Client: The target is a type II toxin-antitoxin system RelE/ParE family toxin from Acetobacterium wieringae.

Target sequence: MYKIEFYCDQNGKEPVLQYLEELACKNDKDSRIKLNKIRDYMKILKEHGTRAGEPYVKHIEGEIWELRPLRDRILFVGWDGNRFIWSYVKI

Starting binder: SANKYLNQLIELVKNAEKSSVKDVVKVFKKMEKEAKKLSESEVKAILKRFQKELGRLAKAHPNYLLYIAMGLYAFLKNQMEALFAQRRANQ

Predicted starting complex, target first:
């Protein structure tokens, strides 16, 4: 079972986690759909890692990958075979 | 040295329109190789500087390569912490 961590900036903020929290706080249909899809893809990544393959993940370069829930793109990096670090959400 | 390659990495991110993900990863791998030769205190200094530079760029010039570099920062930090923990355990 893989673990997911979030990039933390020098001020203690975590951009990806903040995005997820913003989706959770919104009360519209689009935000709910996006959050549910990200949660589904997160579960897949935790269970299978990058072996889940497309359409869930795409290799970018070296250790850099992209999770692809709907139109969101979440950059992540694997480093020890057990953990992924989610660094940024591209919308 | 590792600082030399960190300088190069930051310049690639500043000049993102003329840089590629492959360029950033190539320079990062050189920096990673040099960092493994350093003491724990030297690596902590490099990581502190790296995070500070990323924070500055996030305020001034957010771009896709910056977000790649944020992931690479988190990757390096975790990798080096694990390496030094392993070295202490082998004493």
């Amino acid at each position: 079972m893989y673990k997911i961590e979030f990039y933390c900036d020098q001020n203690g903020k975590e951009p990806v986690l903040q995005y997820l929290e913003e989706l959770a706080c919104k009360n519209d249909k689009d935000s709910r759909i996006k959050l549910n899809k990200i949660r589904d893809y997160m579960k897949i990544l935790k269970e299978h890692g990058t072996r889940a393959g497309e359409p869930y993940v795409k290799h970018i370069e070296g250790e850099i990958w992209e999770l692809r829930p709907l139109r969101d793109r979440i950059l992540f990096v694997g480093w020890d075979g057990n953990r992924f670090i989610w660094s940024y959400v591209k919308i | 040295s590792a600082n030399k390659y960190l300088n190069q990495l930051i310049e690639l991110v500043k000049n993102a329109e003329k840089s590629s993900v492959k360029d950033v990863v190539k320079v990062f791998k050189k920096m990673e190789k040099e960092a493994k030769k350093l003491s724990e205190s030297e690596v902590k200094a490099i990581l502190k500087r790296f995070q500070k530079e990323l924070g500055r760029l996030a305020k001034a010039h957010p771009n896709y390569l910056l977000y790649i570099a944020m992931g690479l920062y988190a990757f390096l930090k975790n990798q080096m912490e694990a390496l030094f923990a392993q070295r202490r355990a082998n004493q």

Consultant: All structures here are computed, and each verdict on binding is a prediction from the modelled interface, not a measurement.

Client: What does changing the binder's methionine 70 to phenylalanine do?

Consultant: It is predicted to impair binding. Met70, on helix 4, rests against the target's Tyr7, whereas phenylalanine yields no reliable bound structure. A rigid ring may not fit where a flexible chain does.

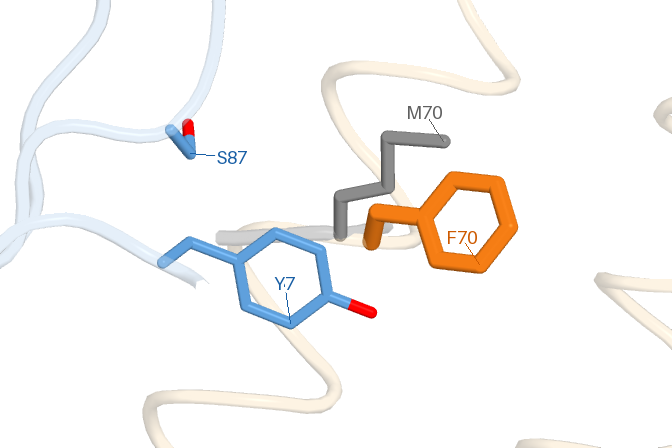
Methionine 70 to phenylalanine beside target Tyr7 and Ser87, with the old side chain gray, the new one orange and target residues blue. In every panel, a dashed line is a polar contact in that particular model; a bond that most other predictions lack is treated as absent in the text.

Client: And glycine 71 to tyrosine, next door?

Consultant: Computed binding goes down. Gly71 only grazes the target's Val77 and Ser87, and with tyrosine the binder cannot be placed with confidence. There is probably too little room for a ring.

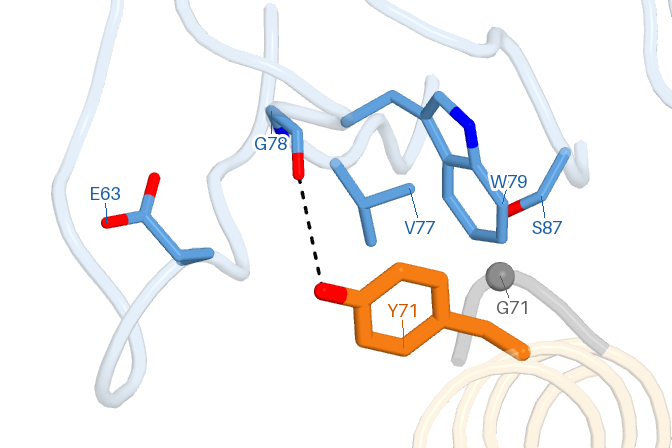
Glycine 71 to tyrosine, with target Glu63, Val77, Gly78, Trp79 and Ser87.

Client: What about phenylalanine 75 to lysine, on the same helix?

Consultant: That design is predicted to bind far better and becomes the parent sequence. Phe75 lies against the target's Glu63, Val77, Gly78 and Trp79, and lysine keeps all but Gly78. Its hydrocarbon stem can cover the nonpolar surface, while its positive tip plausibly suits the acidic Glu63.

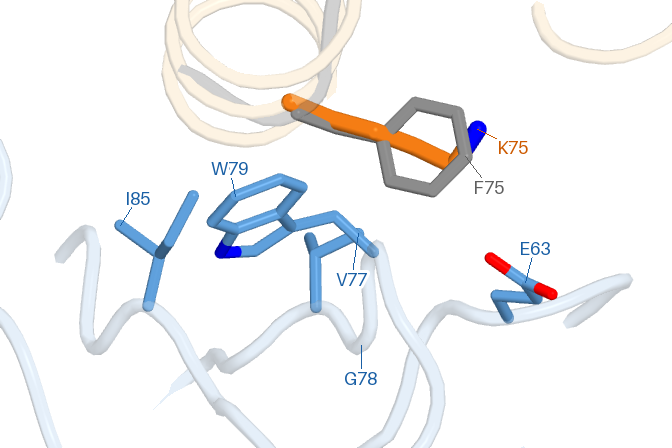
Phenylalanine 75 to lysine, with target Glu63, Val77, Gly78, Trp79 and Ile85.

Client: On helix 2, how does lysine 22 to arginine fare?

Consultant: Predicted binding is about the same, so Lys22 stays. Both side chains touch the target's Glu61, and arginine adds a salt bridge. Competition from water may leave that pairing worth little.

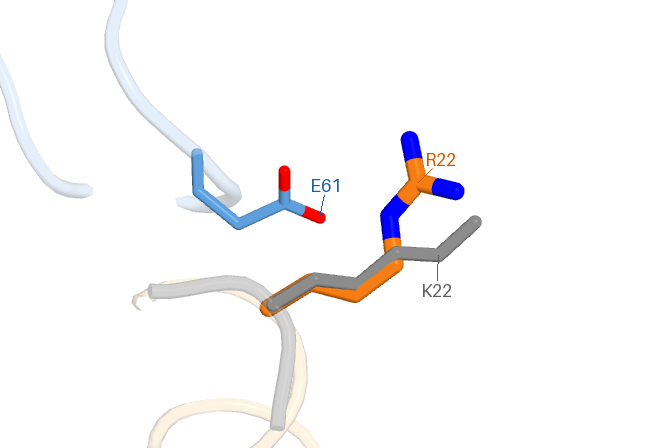
Lysine 22 to arginine, with target Glu61.

Client: What happens with methionine 70 to glutamine?

Consultant: Computed binding goes up, and Gln70 joins the parent sequence. It leans on the target's Tyr7 as methionine does, while the binder's Gln51 loses a hydrogen bond to the backbone of target Cys8. The contacts don't explain the gain, though a slender polar side chain may suit a partly exposed spot.

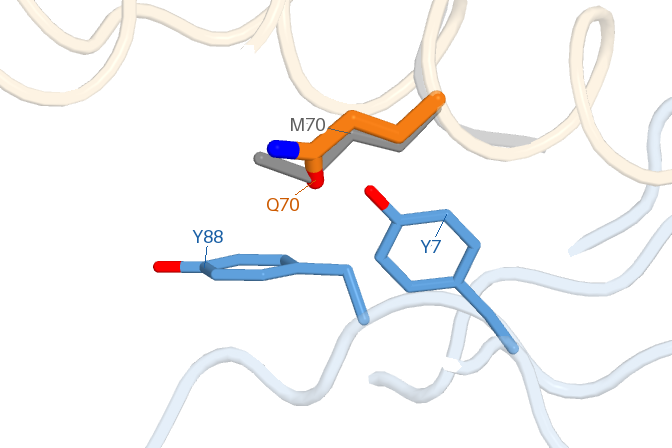
Methionine 70 to glutamine, with target Tyr7 and Tyr88.

Client: And isoleucine 68 to leucine, in helix 4?

Consultant: This is predicted to bind much worse. Ile68 nestles against the target's Ile64 and Leu75, but leucine reaches only Ile64. The two are equal in size, so this hydrophobic patch seems sensitive to where the side chain branches.

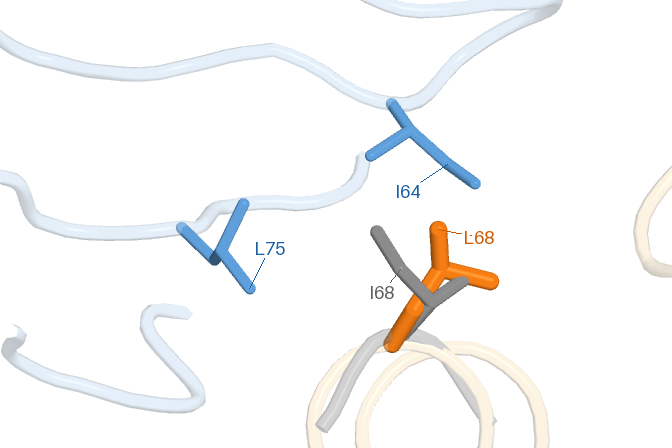
Isoleucine 68 to leucine, with target Ile64 and Leu75.

Client: How about alanine 74 to threonine?

Consultant: The substitution is predicted to impair binding. Both residues contact the target's Ile85. Elsewhere, binder Tyr67 gains a backbone hydrogen bond to target Ser87, and binder Lys75 a salt bridge to target Glu63. Even so, a branched, polar residue may sit awkwardly in a helix against nonpolar Ile85.

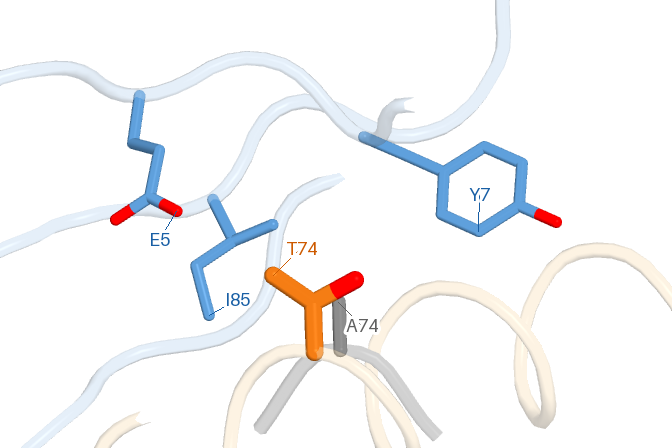
Alanine 74 to threonine, with target Glu5, Tyr7 and Ile85.

Client: What comes of tyrosine 73 to leucine, one residue back?

Consultant: Computed binding drops. Tyr73 just brushes the target's Tyr7, and leucine makes no lasting contact with the target. The binder's Ala74 now meets Tyr7 and its Lys75 pairs with target Glu63, apparently without making up the difference.

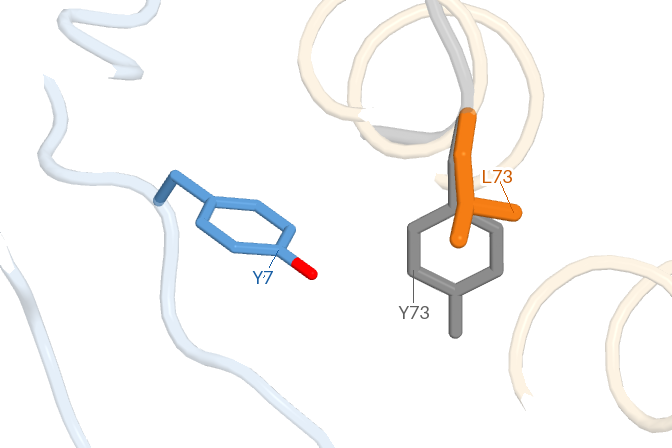
Tyrosine 73 to leucine, with target Tyr7.

Client: And tyrosine 73 to phenylalanine?

Consultant: Predicted binding falls sharply. The light touch on the target's Tyr7 disappears here too. Both replacements lack tyrosine's hydroxyl, which suggests that it matters, but so faint a contact doesn't explain so large a loss.

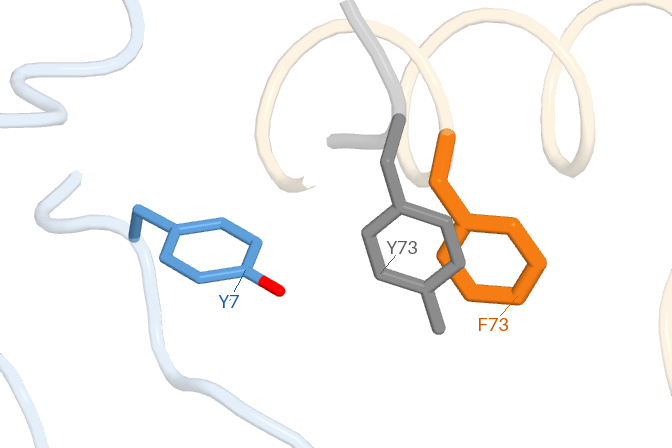
Tyrosine 73 to phenylalanine, with target Tyr7.

Client: On helix 3, what does lysine 52 to tyrosine do?

Consultant: It leaves computed binding essentially unchanged, and Lys52 remains. Lysine skims the target's Gln10, while tyrosine has no stable contact, so this position probably lies at the fringe of the interface.

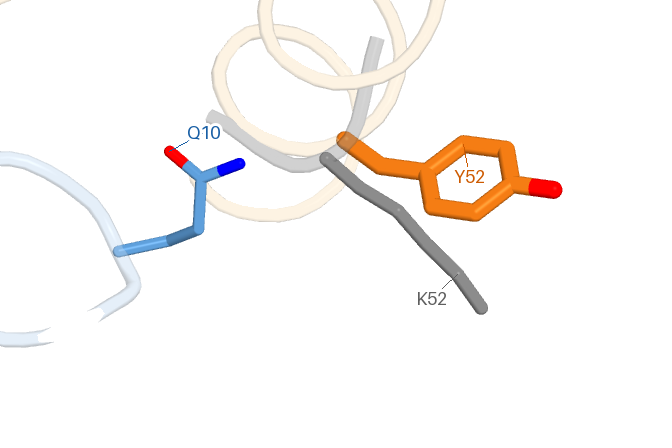
Lysine 52 to tyrosine, with target Gln10.

Client: What about lysine 75 to alanine?

Consultant: The design is predicted to bind worse. Alanine keeps the target's Trp79 but cannot reach Glu63 or Val77. Contacts around Trp79 also rearrange: the binder's Phe28 and Lys29 move against it and Glu32 hydrogen-bonds to it, while Asn78 lets go. These seem a poor exchange for lysine's reach.

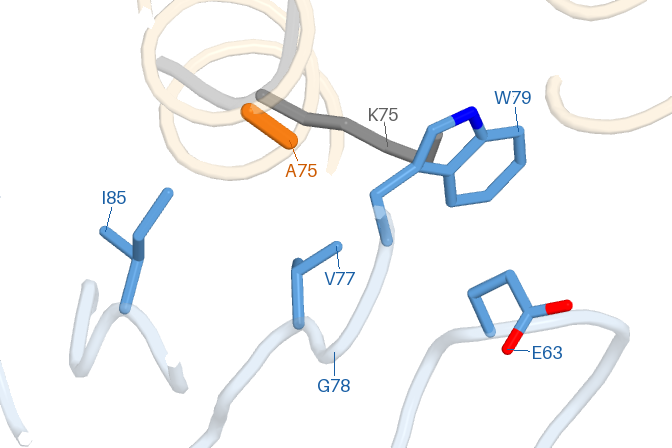
Lysine 75 to alanine, with target Glu63, Val77, Gly78, Trp79 and Ile85.

Client: And lysine 75 to asparagine?

Consultant: Computed binding goes down steeply, and no dependable bound arrangement emerges. Asparagine has neither lysine's charge nor the long stem that lies along the target's Val77 and Trp79. Putting a polar group near that surface might explain why it costs more than alanine.

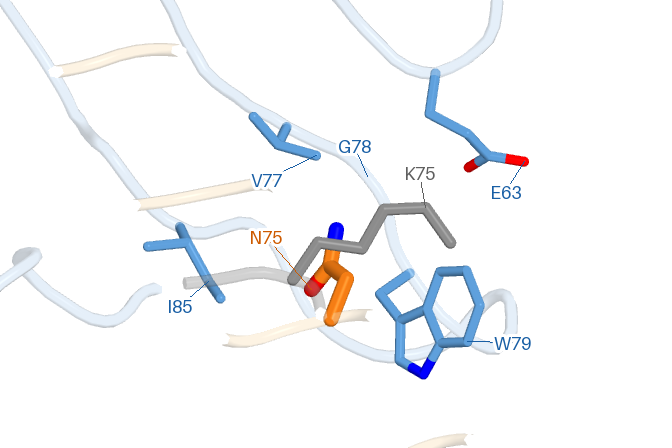
Lysine 75 to asparagine, with target Glu63, Val77, Gly78, Trp79 and Ile85.

Client: How does alanine 74 to tyrosine turn out?

Consultant: It is predicted to impair binding severely. Tyrosine keeps the target's Ile85, adds Tyr7 and Cys8, and hydrogen-bonds to the Cys8 backbone. Binder Tyr67 also gains a backbone hydrogen bond to target Ser87. Extra contacts need not mean a better fit, and the ring may disturb how the helix sits.

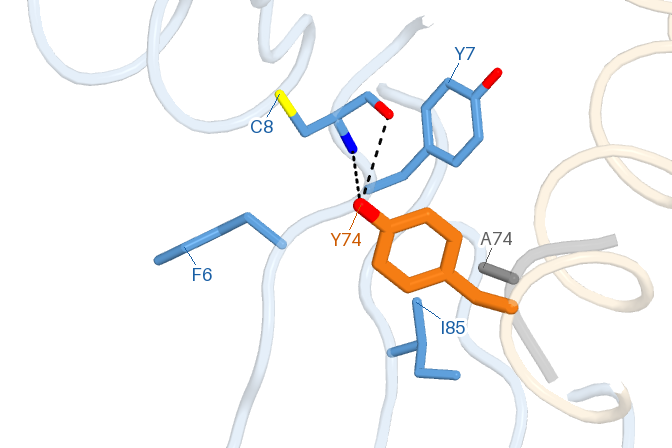
Alanine 74 to tyrosine, with target Phe6, Tyr7, Cys8 and Ile85.

Client: Then what about alanine 74 to glycine?

Consultant: That is predicted to bind worse. Glycine hardly reaches the target's Ile85, although hydrogen bonds appear from binder Gln51 to the target's Cys8 and Asp9 backbone, and from binder Tyr64 to target Glu66. With larger and smaller residues both losing, alanine's methyl looks well matched to the space.

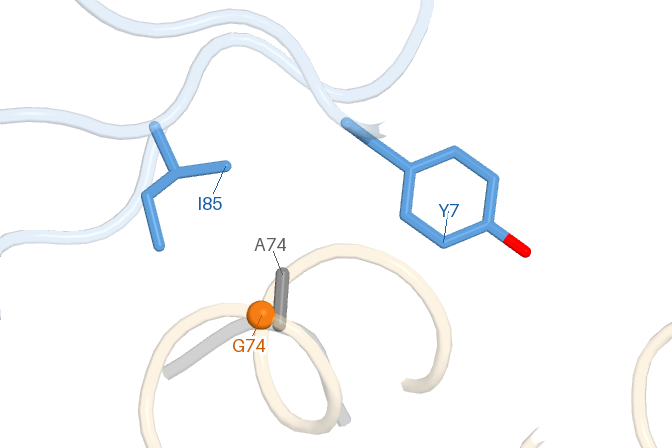
Alanine 74 to glycine, with target Tyr7 and Ile85.

Client: What is the effect of tyrosine 67 to asparagine, in helix 4?

Consultant: It is predicted to improve binding, so Asn67 enters the parent sequence. Old and new side chains both sit against the target's Tyr88, leaving the gain unexplained by contacts. Perhaps the smaller residue lets the helix settle more comfortably.

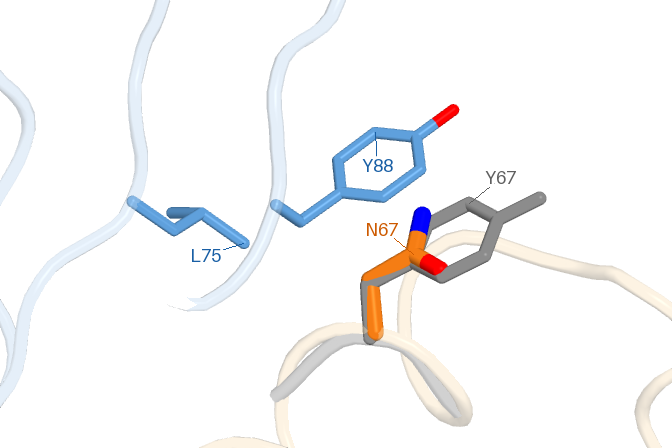
Tyrosine 67 to asparagine, with target Leu75 and Tyr88.

Client: And glutamine 51 to aspartate, on helix 3?

Consultant: Computed binding goes down a long way. Gln51 rests on Gln10 in a target loop, and aspartate gives no trustworthy model of the complex. The shorter, negative side chain may be repelled by the target's nearby Asp9 and backbone carbonyls.

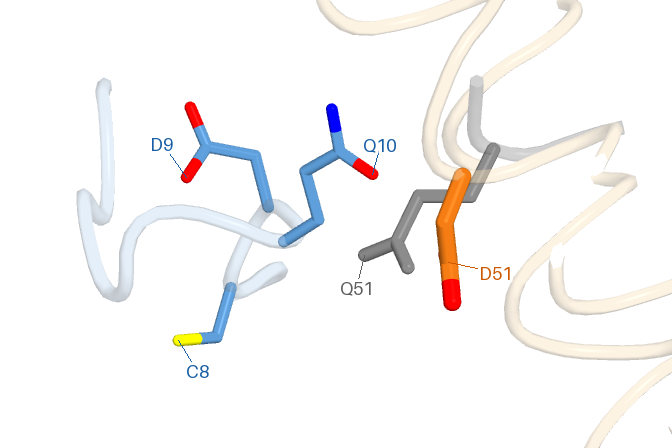
Glutamine 51 to aspartate, with target Cys8, Asp9 and Gln10.

Client: What does asparagine 78 to arginine do, further along helix 4?

Consultant: This design is predicted to bind better and becomes the parent sequence. Asn78 hydrogen-bonds to the target's Glu5 and touches Trp79. Arginine lies against Glu5, Trp79 and Ile85, forms a salt bridge with Glu5 and hydrogen-bonds to the Phe6 backbone. Its length and charge appear to suit an acid bordered by nonpolar residues.

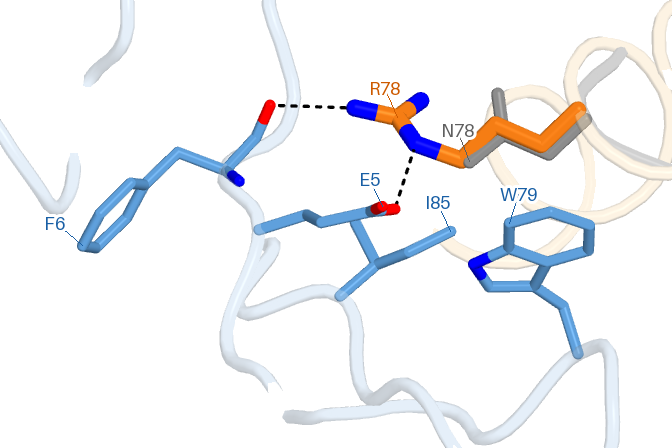
Asparagine 78 to arginine, with target Glu5, Phe6, Trp79 and Ile85.

Client: With that parent sequence, what about glutamine 70 to methionine?

Consultant: The reversal is predicted to impair binding. Contact with the target's Tyr7 persists and binder Lys75 picks up target Glu63, but the binder's Arg78 and Gln79 lose their hydrogen bonds to the target backbone at Phe6 and Trp79, respectively. Glutamine is thus favored in both backgrounds, possibly through how it seats the helix.

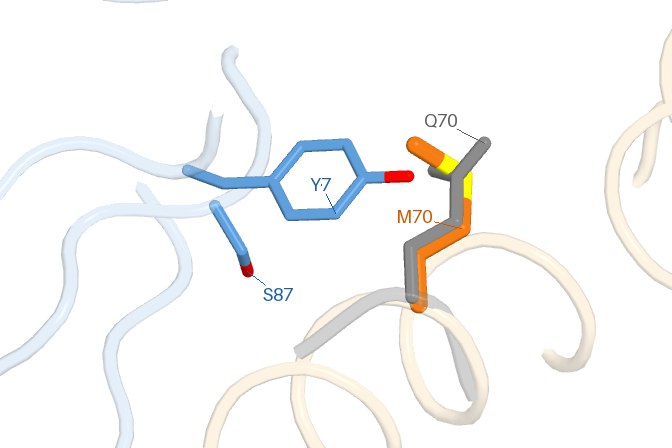
Glutamine 70 to methionine, with target Tyr7 and Ser87.

Client: And lysine 52 to glutamine?

Consultant: Predicted binding holds roughly level, so the parent sequence stays. Either residue only grazes the target's Gln10, which fits the indifference to tyrosine here.

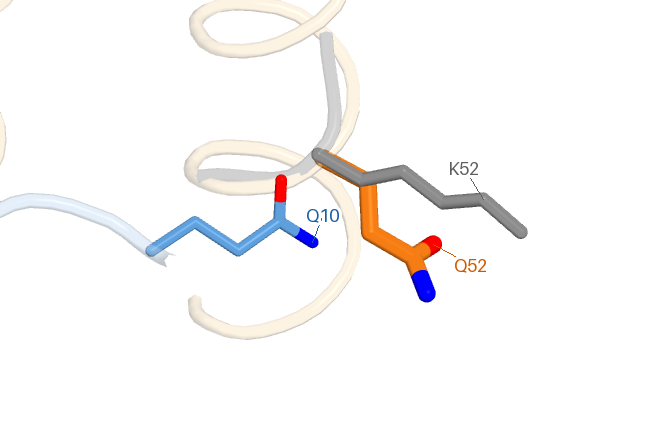
Lysine 52 to glutamine, with target Gln10.

Client: Which design comes out best overall?

Consultant: The one carrying tyrosine 67 to asparagine, methionine 70 to glutamine, phenylalanine 75 to lysine and asparagine 78 to arginine. It is predicted to bind far better than the starting binder, with a confidently modelled interface.

Final binder: SANKYLNQLIELVKNAEKSSVKDVVKVFKKMEKEAKKLSESEVKAILKRFQKELGRLAKAHPNYLLNIAQGLYAKLKRQMEALFAQRRANQ

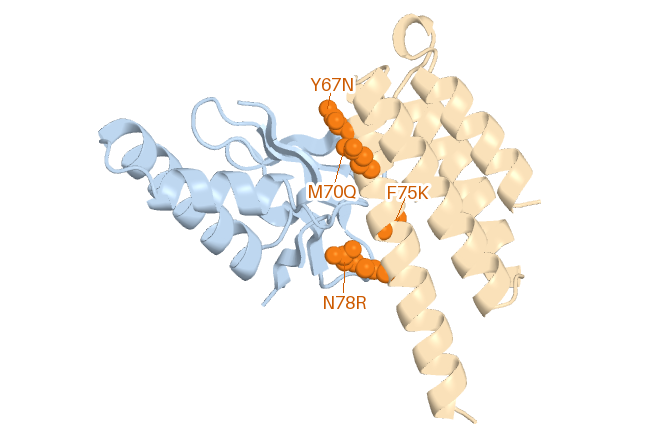
The whole final complex, with the target pale blue, the binder pale orange and side chains that differ from the start as orange spheres.

Client: So what does this target want from a binder?

Consultant: The predictions favor a helix, here helix 4, fitted closely against the target's strands. They prefer long, positive side chains where acidic and nonpolar surfaces meet: binder Lys75 over target Val77 and Trp79, and binder Arg78 at target Glu5, Trp79 and Ile85. Shape appears decisive in the hydrophobic contacts, with binder Ile68 on target Ile64 and Leu75, and binder Ala74 on target Ile85.

Beside the target's Tyr88 and Tyr7, they favor the binder's polar Asn67 and Gln70, with Tyr73 retained. Binder Gln51 is preferred to an acid near target Gln10, whereas position 52 and a lysine-to-arginine swap at 22 matter little.

In the binder, they argue against rings at 70, 71 and 74, threonine or glycine at 74, leucine at 68, short side chains at 75 and losing the hydroxyl at 73. An added hydrogen bond or salt bridge does not by itself ensure better predicted binding.